Substitutions in an antibody Fv against a polymerase nucleotidyl transferase domain-containing protein

The target is a polymerase nucleotidyl transferase domain-containing protein: MAMTEEGLIEEAGRRLTAAAPDADIILFGSRARGEARPDSDLDLLVIEPDFARRGEEYGRLRKELRGLDVAIDLVIYRRREAEEWGDVPGSFLNRVLGEGRVLAGT

Starting Fv, with the heavy chain (HC) and light chain (LC) each numbered sequentially: VH: QVQLVQSGAEVKKPGSSVKVSCKASGYNSDPPSANWVRQAPGQGLEYLGIIAVDEQIANYNEKFKGRVTITADKSTSTAYMELSSLRSEDTAVYYCARRNLTESFPARAMAVWGQGTMVTVSS VL: DVVMTQSPLSLPVTLGQPASISCRSSQSLLNSGGNSQLYWFQQRPGQSPRRLIYQVSNRDSGVPDRFSGSGSGTDFTLKISRVEAEDVGVYYCMQLGETHYTFGQGTKLEIK

Co-folded model of the target and the binder:
């Protein structure tokens, strides 16, 4: 049985929360704006307090999302990075935090 | 909590420059950004710009671009705002403001304010 | 640029009575999936501004529950259910515009 769009979003949020319990998890992009097509990516931002190496942390979280029947665009940032850029107009983080739907937060 | 302490009041001549400092201290005293806002006497709040401290990149209200320079010294946890070619209309209290680092993102914008710095421009 | 227009600009109120302050933006700001980046600040006489409300309706820590925010799109409201003497000051809305943060002109609340 295929999951609904809402079911996929909730399950992705659950998996990411389990893997990164201290993170803020934010849906962004067309699905957060209500403009998604059936083939749209599931765009997810994970803001963690910290992590050592971006590539390794990305891989760790990406592994937890395997098996979901949707293309996933995963972006991770350290909290300090999001706090630096979150108020800067024109930045990616400013846009995403302005449009995003919070799925989980600390 | 982080506390923002600004430099003291200044009296300046038209055509000169002023540089106001904003030092962060206290718990979590290394904030990654700083905003600047001013308020002319009896007037409302006016946004000047922001510095992204780790990247040393500033973004300005276009009204002030070319006259305002916002910088930061990470080693001293101090942000600076410099306004050049001063006019009488630049007489104002200048505030720095930063996020509250202990709150959940994204609720943090401009939660912590400095005490303000009066800059008087008179001939 | 986005223009934030407040009304009224001067608001005399009798102690214990409600007060309502309007903030209107010149255009609907960036969509946040229901999370408008609209803030309210209070500035008491002689003091720095203090954030009261973030994201339209959420009170900051230590802000009395007589303060409430509401609104969507281009129209936002700050309400004080029962005005107290300590509420005297100027109230500003703020929102992130296209290129920078923009404040409303302020509403001066006074006790009659």
């Amino acid at each position: 049985m295929a999951m609904t769009e809402e079911g996929l979003i909730e399950e992705a949020g659950r998996r990411l929360t389990a893997a990164a319990p201290d993170a803020d998890i934010i849906l962004f992009g067309s699905r957060a704006r209500g403009e998604a097509r059936p083939d749209s990516d599931l765009d997810l931002l994970v803001i963690e307090p910290d992590f050592a190496r971006r590539g390794e942390e990305y891989g760790r979280l990406r592994k937890e999302l395997r098996g979901l029947d949707v293309a996933i665009d995963l972006v991770i940032y350290r909290r300090r990075e999001a706090e630096e850029w979150g108020d800067v107009p024109g930045s990616f983080l400013n846009r995403v935090l302005g449009e995003g739907r919070v799925l989980a937060g600390t | 909590q982080v506390q923002l302490v600004q430099s003291g009041a200044e009296v300046k001549k038209p055509g000169s420059s002023v540089k106001v400092s904003c030092k962060a201290s206290g718990y979590n005293s290394d904030p990654p950004s700083a905003n600047w806002v001013r308020q002319a006497p009896g007037q409302g709040l006016e946004y000047l710009g922001i510095i992204a401290v780790d990247e040393q990149i500033a973004n300005y209200n276009e009204k002030f671009k070319g006259r305002v320079t916002i910088t930061a010294d990470k080693s001293t946890s101090t942000a600076y705002m410099e306004l050049s070619s001063l006019r009488s209309e630049d007489t104002a209290v200048y505030y720095c403001a930063r996020r509250n680092l202990t709150e959940s993102f994204p609720a943090r914008a401009m939660a912590v304010w400095g005490q303000g710095t009066m800059v008087t421009v008179s001939s | 640029d986005v223009v934030m227009t407040q009304s009224p600009l001067s608001l005399p109120v009798t102690l214990g009575q409600p007060a309502s302050i309007s903030c209107r933006s010149s255009q609907s700001l960036l969509n946040s999936g229901g999370n408008s980046q609209l803030y309210w600040f209070q500035q008491r006489p002689g003091q720095s501004p203090r954030r009261l409300i973030y994201q339209v309706s959420n009170r900051d820590s230590g802000v009395p529950d007589r303060f409430s925010g509401s609104g969507s799109g281009t129209d936002f409201t700050l309400k004080i259910s029962r005005v107290e003497a300590e509420d005297v000051g100027v109230y500003y809305c703020m929102q992130l515009g296209e290129t920078h943060y923009t404040f409303g002109q302020g509403t001066k609340l006074e006790i009659k």

Every structure and effect reported here is a computed prediction, not a measurement.

1. LC H100T replaces a CDR-L3 histidine that only grazes target P89. With this substitution, predicted affinity for the target increases greatly, and the mutant becomes the baseline. The threonine is just as peripheral, but contacts shift elsewhere. LC N31 and LC S32 gain hydrogen bonds to the backbone of target G98 and A32, respectively, and LC L96 settles against target D87 as LC Y101 loses its hydrogen bond and packing there. The benefit may therefore be indirect, with the smaller side chain letting the light-chain loops sit differently.

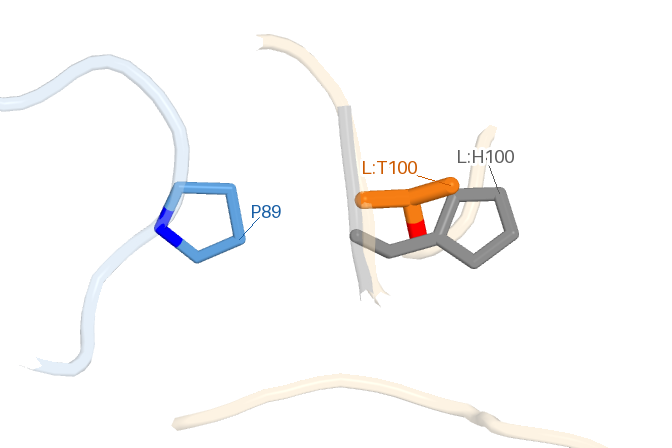
LC H100T beside target P89, with the old side chain in gray, the new one in orange and the target in blue. Dashes in these pictures mark polar contacts in a single prediction; a bond that most other predictions lack is treated as absent in the text.

2. HC F105Y adds a hydroxyl to a CDR-H3 phenylalanine that rests on target I47, A82 and L97. What it produces is essentially unaltered predicted binding, and the baseline stays. The tyrosine keeps these contacts and also reaches target D24. The ring appears to serve this nonpolar patch equally well with or without a polar tip.

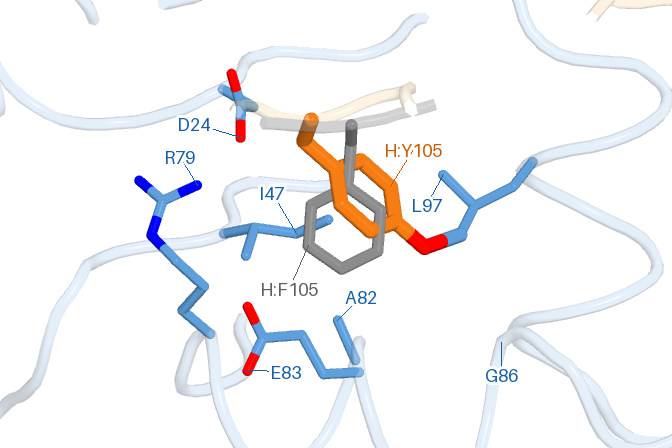
HC F105Y with target D24, I47, A82, L97 and nearby residues.

3. LC S32Q lengthens a CDR-L1 serine that hydrogen-bonds to the backbone of target A32 and R33 and lies against R33. Modelled binding holds, and the substitution is not carried forward. The glutamine still touches target R33 but forms neither hydrogen bond, and a main-chain bond between LC G33 and target E99 also disappears. These bonds evidently contribute little on balance.

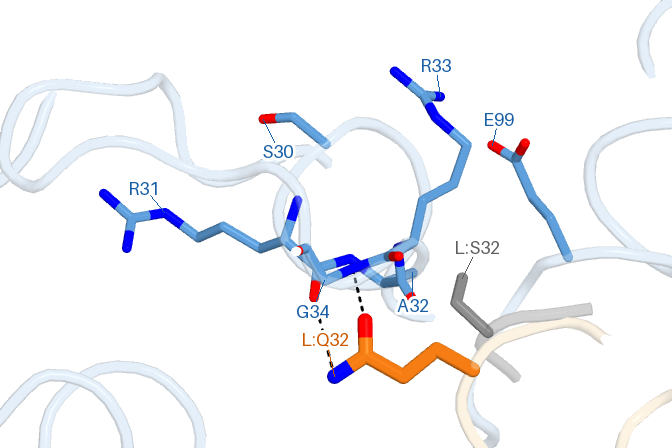
LC S32Q with target S30 through G34 and E99.

4. HC V53P alters a CDR-H2 valine whose backbone hydrogen-bonds to target E84. This mutant is predicted to bind the target far more loosely than the baseline and is set aside. It cannot be placed reliably on the target, so its contacts are unknown. Proline lacks an amide hydrogen and restricts the main chain, either of which could disrupt the bond to target E84.

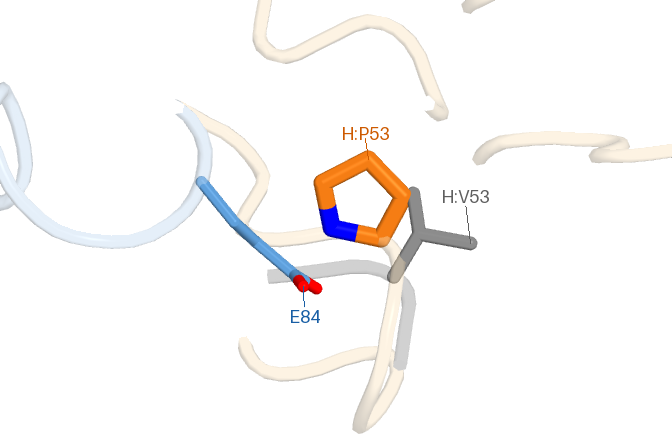
HC V53P with target E84.

5. HC V53N puts a polar side chain at the same position, where the valine backbone meets target E84. With it, the binder is expected to hold the target much less firmly, so valine remains. Again, no trustworthy bound arrangement emerges. Asparagine retains its backbone hydrogen, so a missing donor cannot explain both mutants. A reading that fits both is that the branched, nonpolar valine shapes the loop that receives target E84.

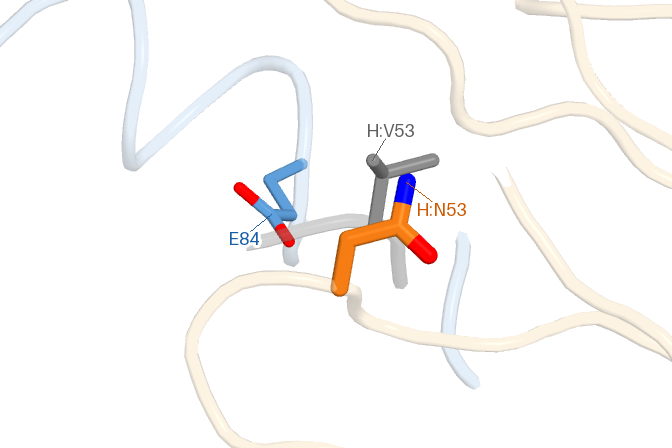
HC V53N with target E84.

6. HC R99N removes a CDR-H3 arginine that lies along target E83 and forms a salt bridge with target D87. Predicted affinity decreases, and the baseline keeps arginine. The asparagine hydrogen-bonds to target D87 and the backbone of E83, while HC L101 gains packing against target E83. These neutral contacts apparently fall short of what a long, positive side chain offers an acidic surface.

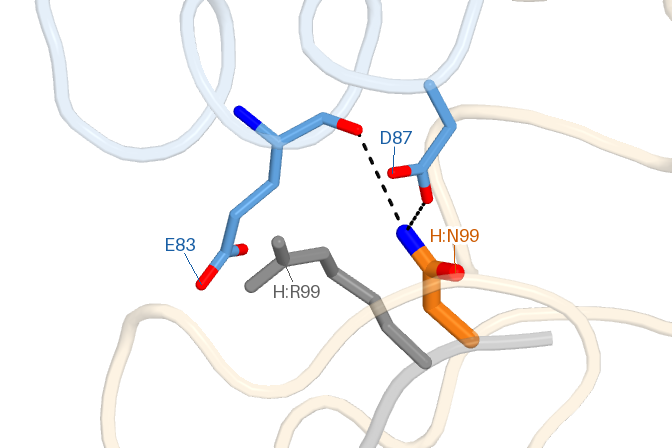
HC R99N with target E83 and D87.

7. HC D30T neutralizes a CDR-H1 aspartate that engages target R80 through both a salt bridge and its own backbone. The computed result is about the same binding, and the baseline is unchanged. Threonine preserves the backbone hydrogen bond and gives up the salt bridge, which suggests that this particular charge pair is dispensable.

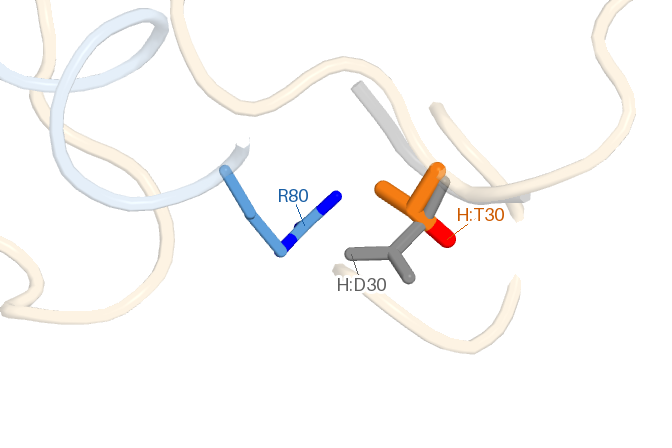
HC D30T with target R80.

8. HC D54S changes a CDR-H2 aspartate that also forms a salt bridge with target R80. Despite their like charges, this aspartate touches target E84 and hydrogen-bonds to it through its backbone. Predicted binding worsens sharply, and aspartate is retained. The serine keeps the backbone bond, adds a side-chain hydrogen bond to target E84 and removes the repulsion, but the salt bridge is gone. HC P32 also loses contact with target R80, as does LC L96 with target D87. Pairing with target R80 seems to matter much more here than at HC 30, enough to outweigh an unfavorable neighboring charge.

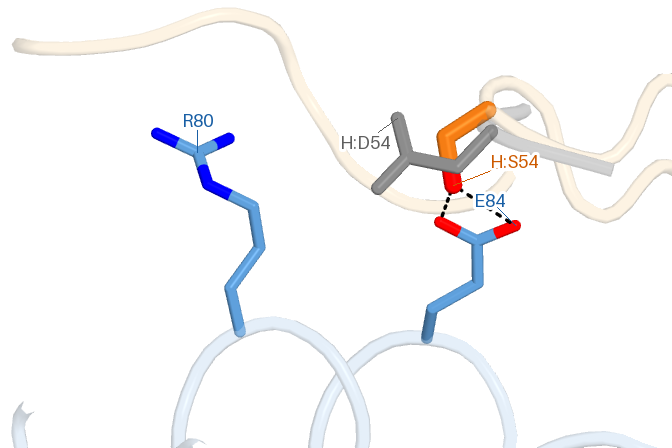
HC D54S with target R80 and E84.

9. HC P32H exchanges a CDR-H1 proline nestled against target R80, E83 and E84. With histidine, the binder is predicted to hold the target far less firmly, and the mutant is dropped. The modelled complex is too uncertain to show new contacts. The broad, rigid imidazole may fit poorly against the target helix, although this is conjecture.

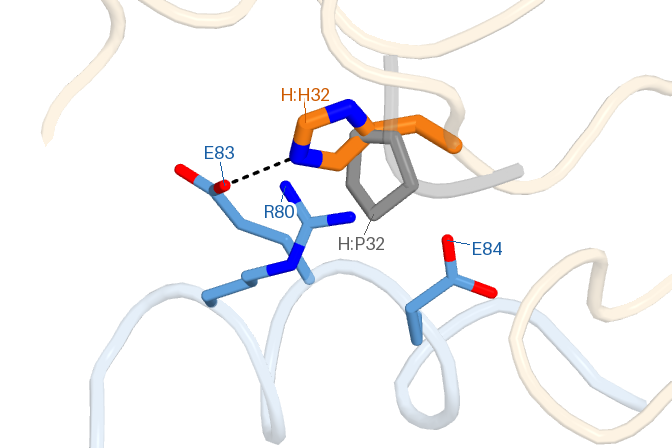
HC P32H with target R80, E83 and E84.

10. HC F105L trades the aromatic ring on target I47, A82 and L97 for a smaller aliphatic side chain. Affinity is expected to increase, and the baseline becomes LC H100T + HC F105L. In this mutant the leucine packs only against target I47, and LC S32 loses its bond to the backbone of target A32, so the contacts do not explain the gain. Since phenylalanine and tyrosine perform alike, leucine may simply be easier to accommodate than either ring.

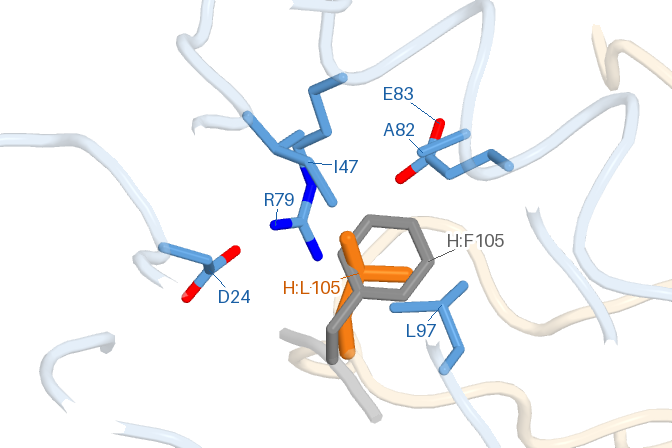
HC F105L with target I47, A82, L97 and nearby residues.

11. LC L96N swaps a CDR-L3 leucine, in contact with target D87, P89 and N94, for a polar residue of similar size. What this produces in the prediction is little change in binding, so leucine stays. The asparagine gives up the packing and hydrogen-bonds to target N94. The exchange may be an even one, or the position may contribute little.

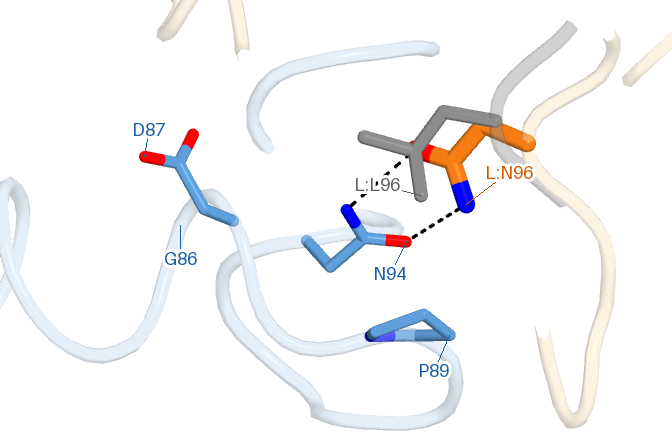
LC L96N with target G86, D87, P89 and N94.

12. HC P106F enlarges a CDR-H3 residue that touches only target L97. Predicted binding improves, and the substitution joins the baseline. The phenylalanine keeps that contact and extends to target strand residues D24, I26 and V102. HC R108 also gains a salt bridge with target D87 and hydrogen bonds to target N94 and the G86 backbone, while packing is lost between HC D54 and target R80 and between LC L96 and target P89. The ring probably buries more nonpolar surface, and removing proline may free the loop to position HC R108.

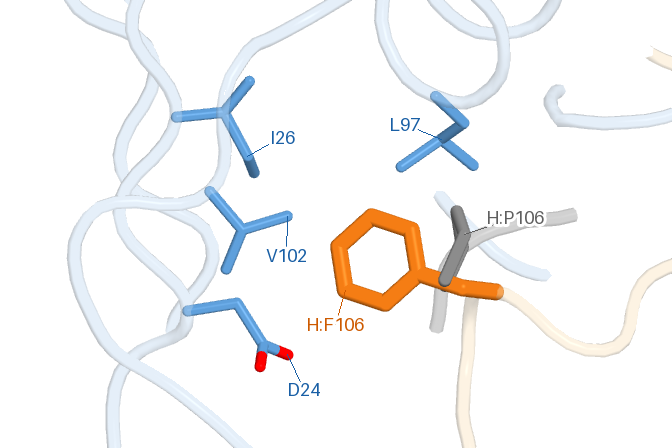
HC P106F with target D24, I26, L97 and V102.

13. HC I50F places a ring where a CDR-H2 isoleucine meets target loop residues D87 and V88. This mutant is computed to bind far more loosely than the baseline and is not kept. The phenylalanine touches the same residues, but HC R108 and LC G97 lose their hydrogen bonds to target N94, and HC A109 no longer rests on target D87. The extra bulk likely pushes neighboring parts of the interface apart.

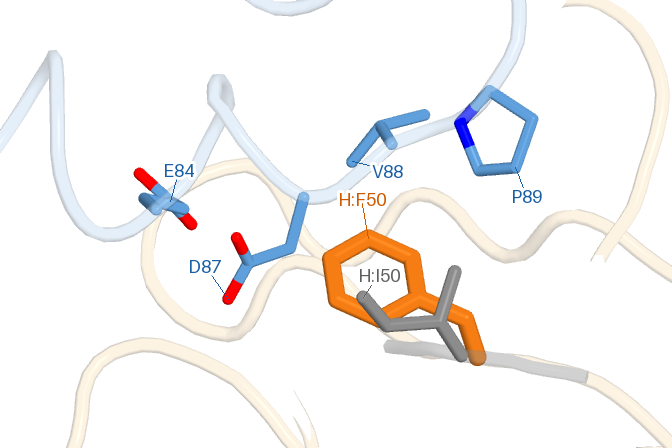
HC I50F with target E84, D87, V88 and P89.

14. HC I50V shortens the same isoleucine, which lies against target D87 and V88. With valine, the binder is predicted to hold the target about as firmly, and the baseline keeps isoleucine. Valine reaches only target V88. Taken with the phenylalanine mutant, this suggests that the site accepts a small gap more readily than added volume.

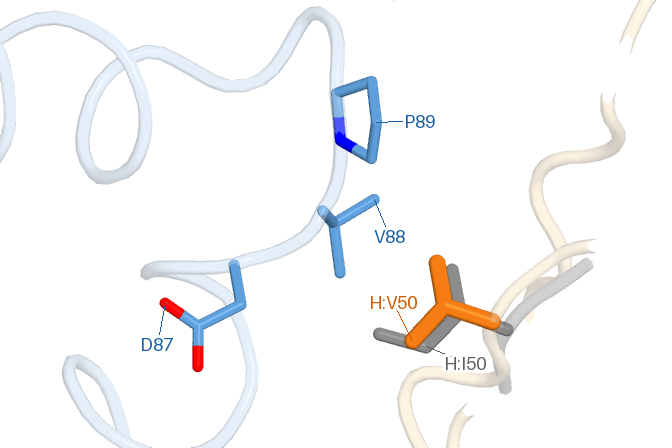
HC I50V with target D87, V88 and P89.

15. HC P32E introduces an acid in place of the proline that contacts target R80, E83 and E84. Predicted affinity stays roughly where it is, and proline is kept. The glutamate preserves this packing and adds a salt bridge to target R80. HC S33 gains a hydrogen bond to the backbone of target E83, while HC D30 loses its backbone bond to target R80, so gains and losses may cancel. Proline itself thus appears unnecessary, and a flexible side chain may fit where histidine does not.

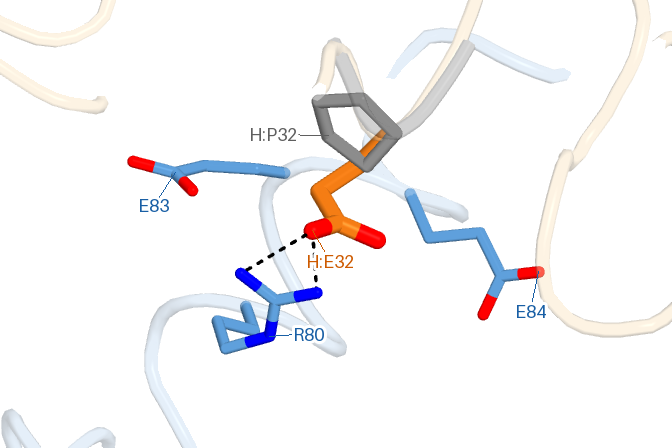
HC P32E with target R80, E83 and E84.

The best design overall is LC H100T + HC F105L + HC P106F, which is predicted to bind far more tightly than the starting Fv, through a confidently modelled interface: VH: QVQLVQSGAEVKKPGSSVKVSCKASGYNSDPPSANWVRQAPGQGLEYLGIIAVDEQIANYNEKFKGRVTITADKSTSTAYMELSSLRSEDTAVYYCARRNLTESLFARAMAVWGQGTMVTVSS VL: DVVMTQSPLSLPVTLGQPASISCRSSQSLLNSGGNSQLYWFQQRPGQSPRRLIYQVSNRDSGVPDRFSGSGSGTDFTLKISRVEAEDVGVYYCMQLGETTYTFGQGTKLEIK

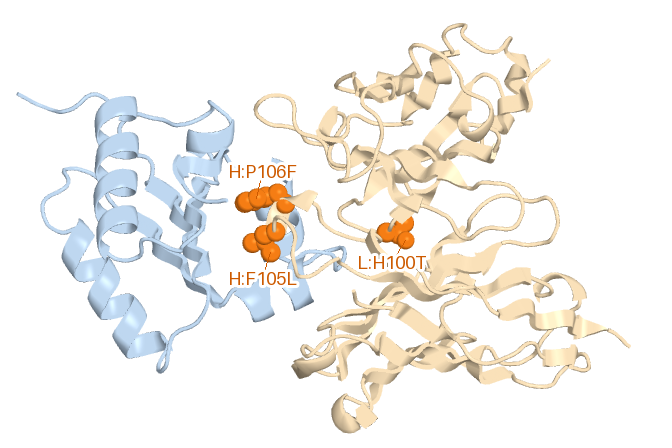
The whole final complex, with the target in pale blue, the binder in pale orange and the side chains that differ from the start as orange spheres.

The predictions favor a binder whose heavy chain complements the charges on target R80 through D87. This calls for an acid at HC 54 to pair with target R80, and arginine at HC 99 to pair with target D87, which HC R108 also engages. The backbone of HC 53 to 55 receives target E84, with valine preferred at HC 53. Nonpolar contacts complete the site: isoleucine or valine at HC 50 against target V88, leucine at HC 105 against target I47, and phenylalanine at HC 106 across target I26, L97 and V102. Threonine is strongly favored over histidine at LC 100, probably indirectly, whereas HC 30, LC 32 and LC 96 tolerate the substitutions tried. The predictions disfavor a bulky ring at HC 50, histidine at HC 32, proline or asparagine at HC 53, and trading the salt bridges at HC 54 or HC 99 for neutral hydrogen bonds.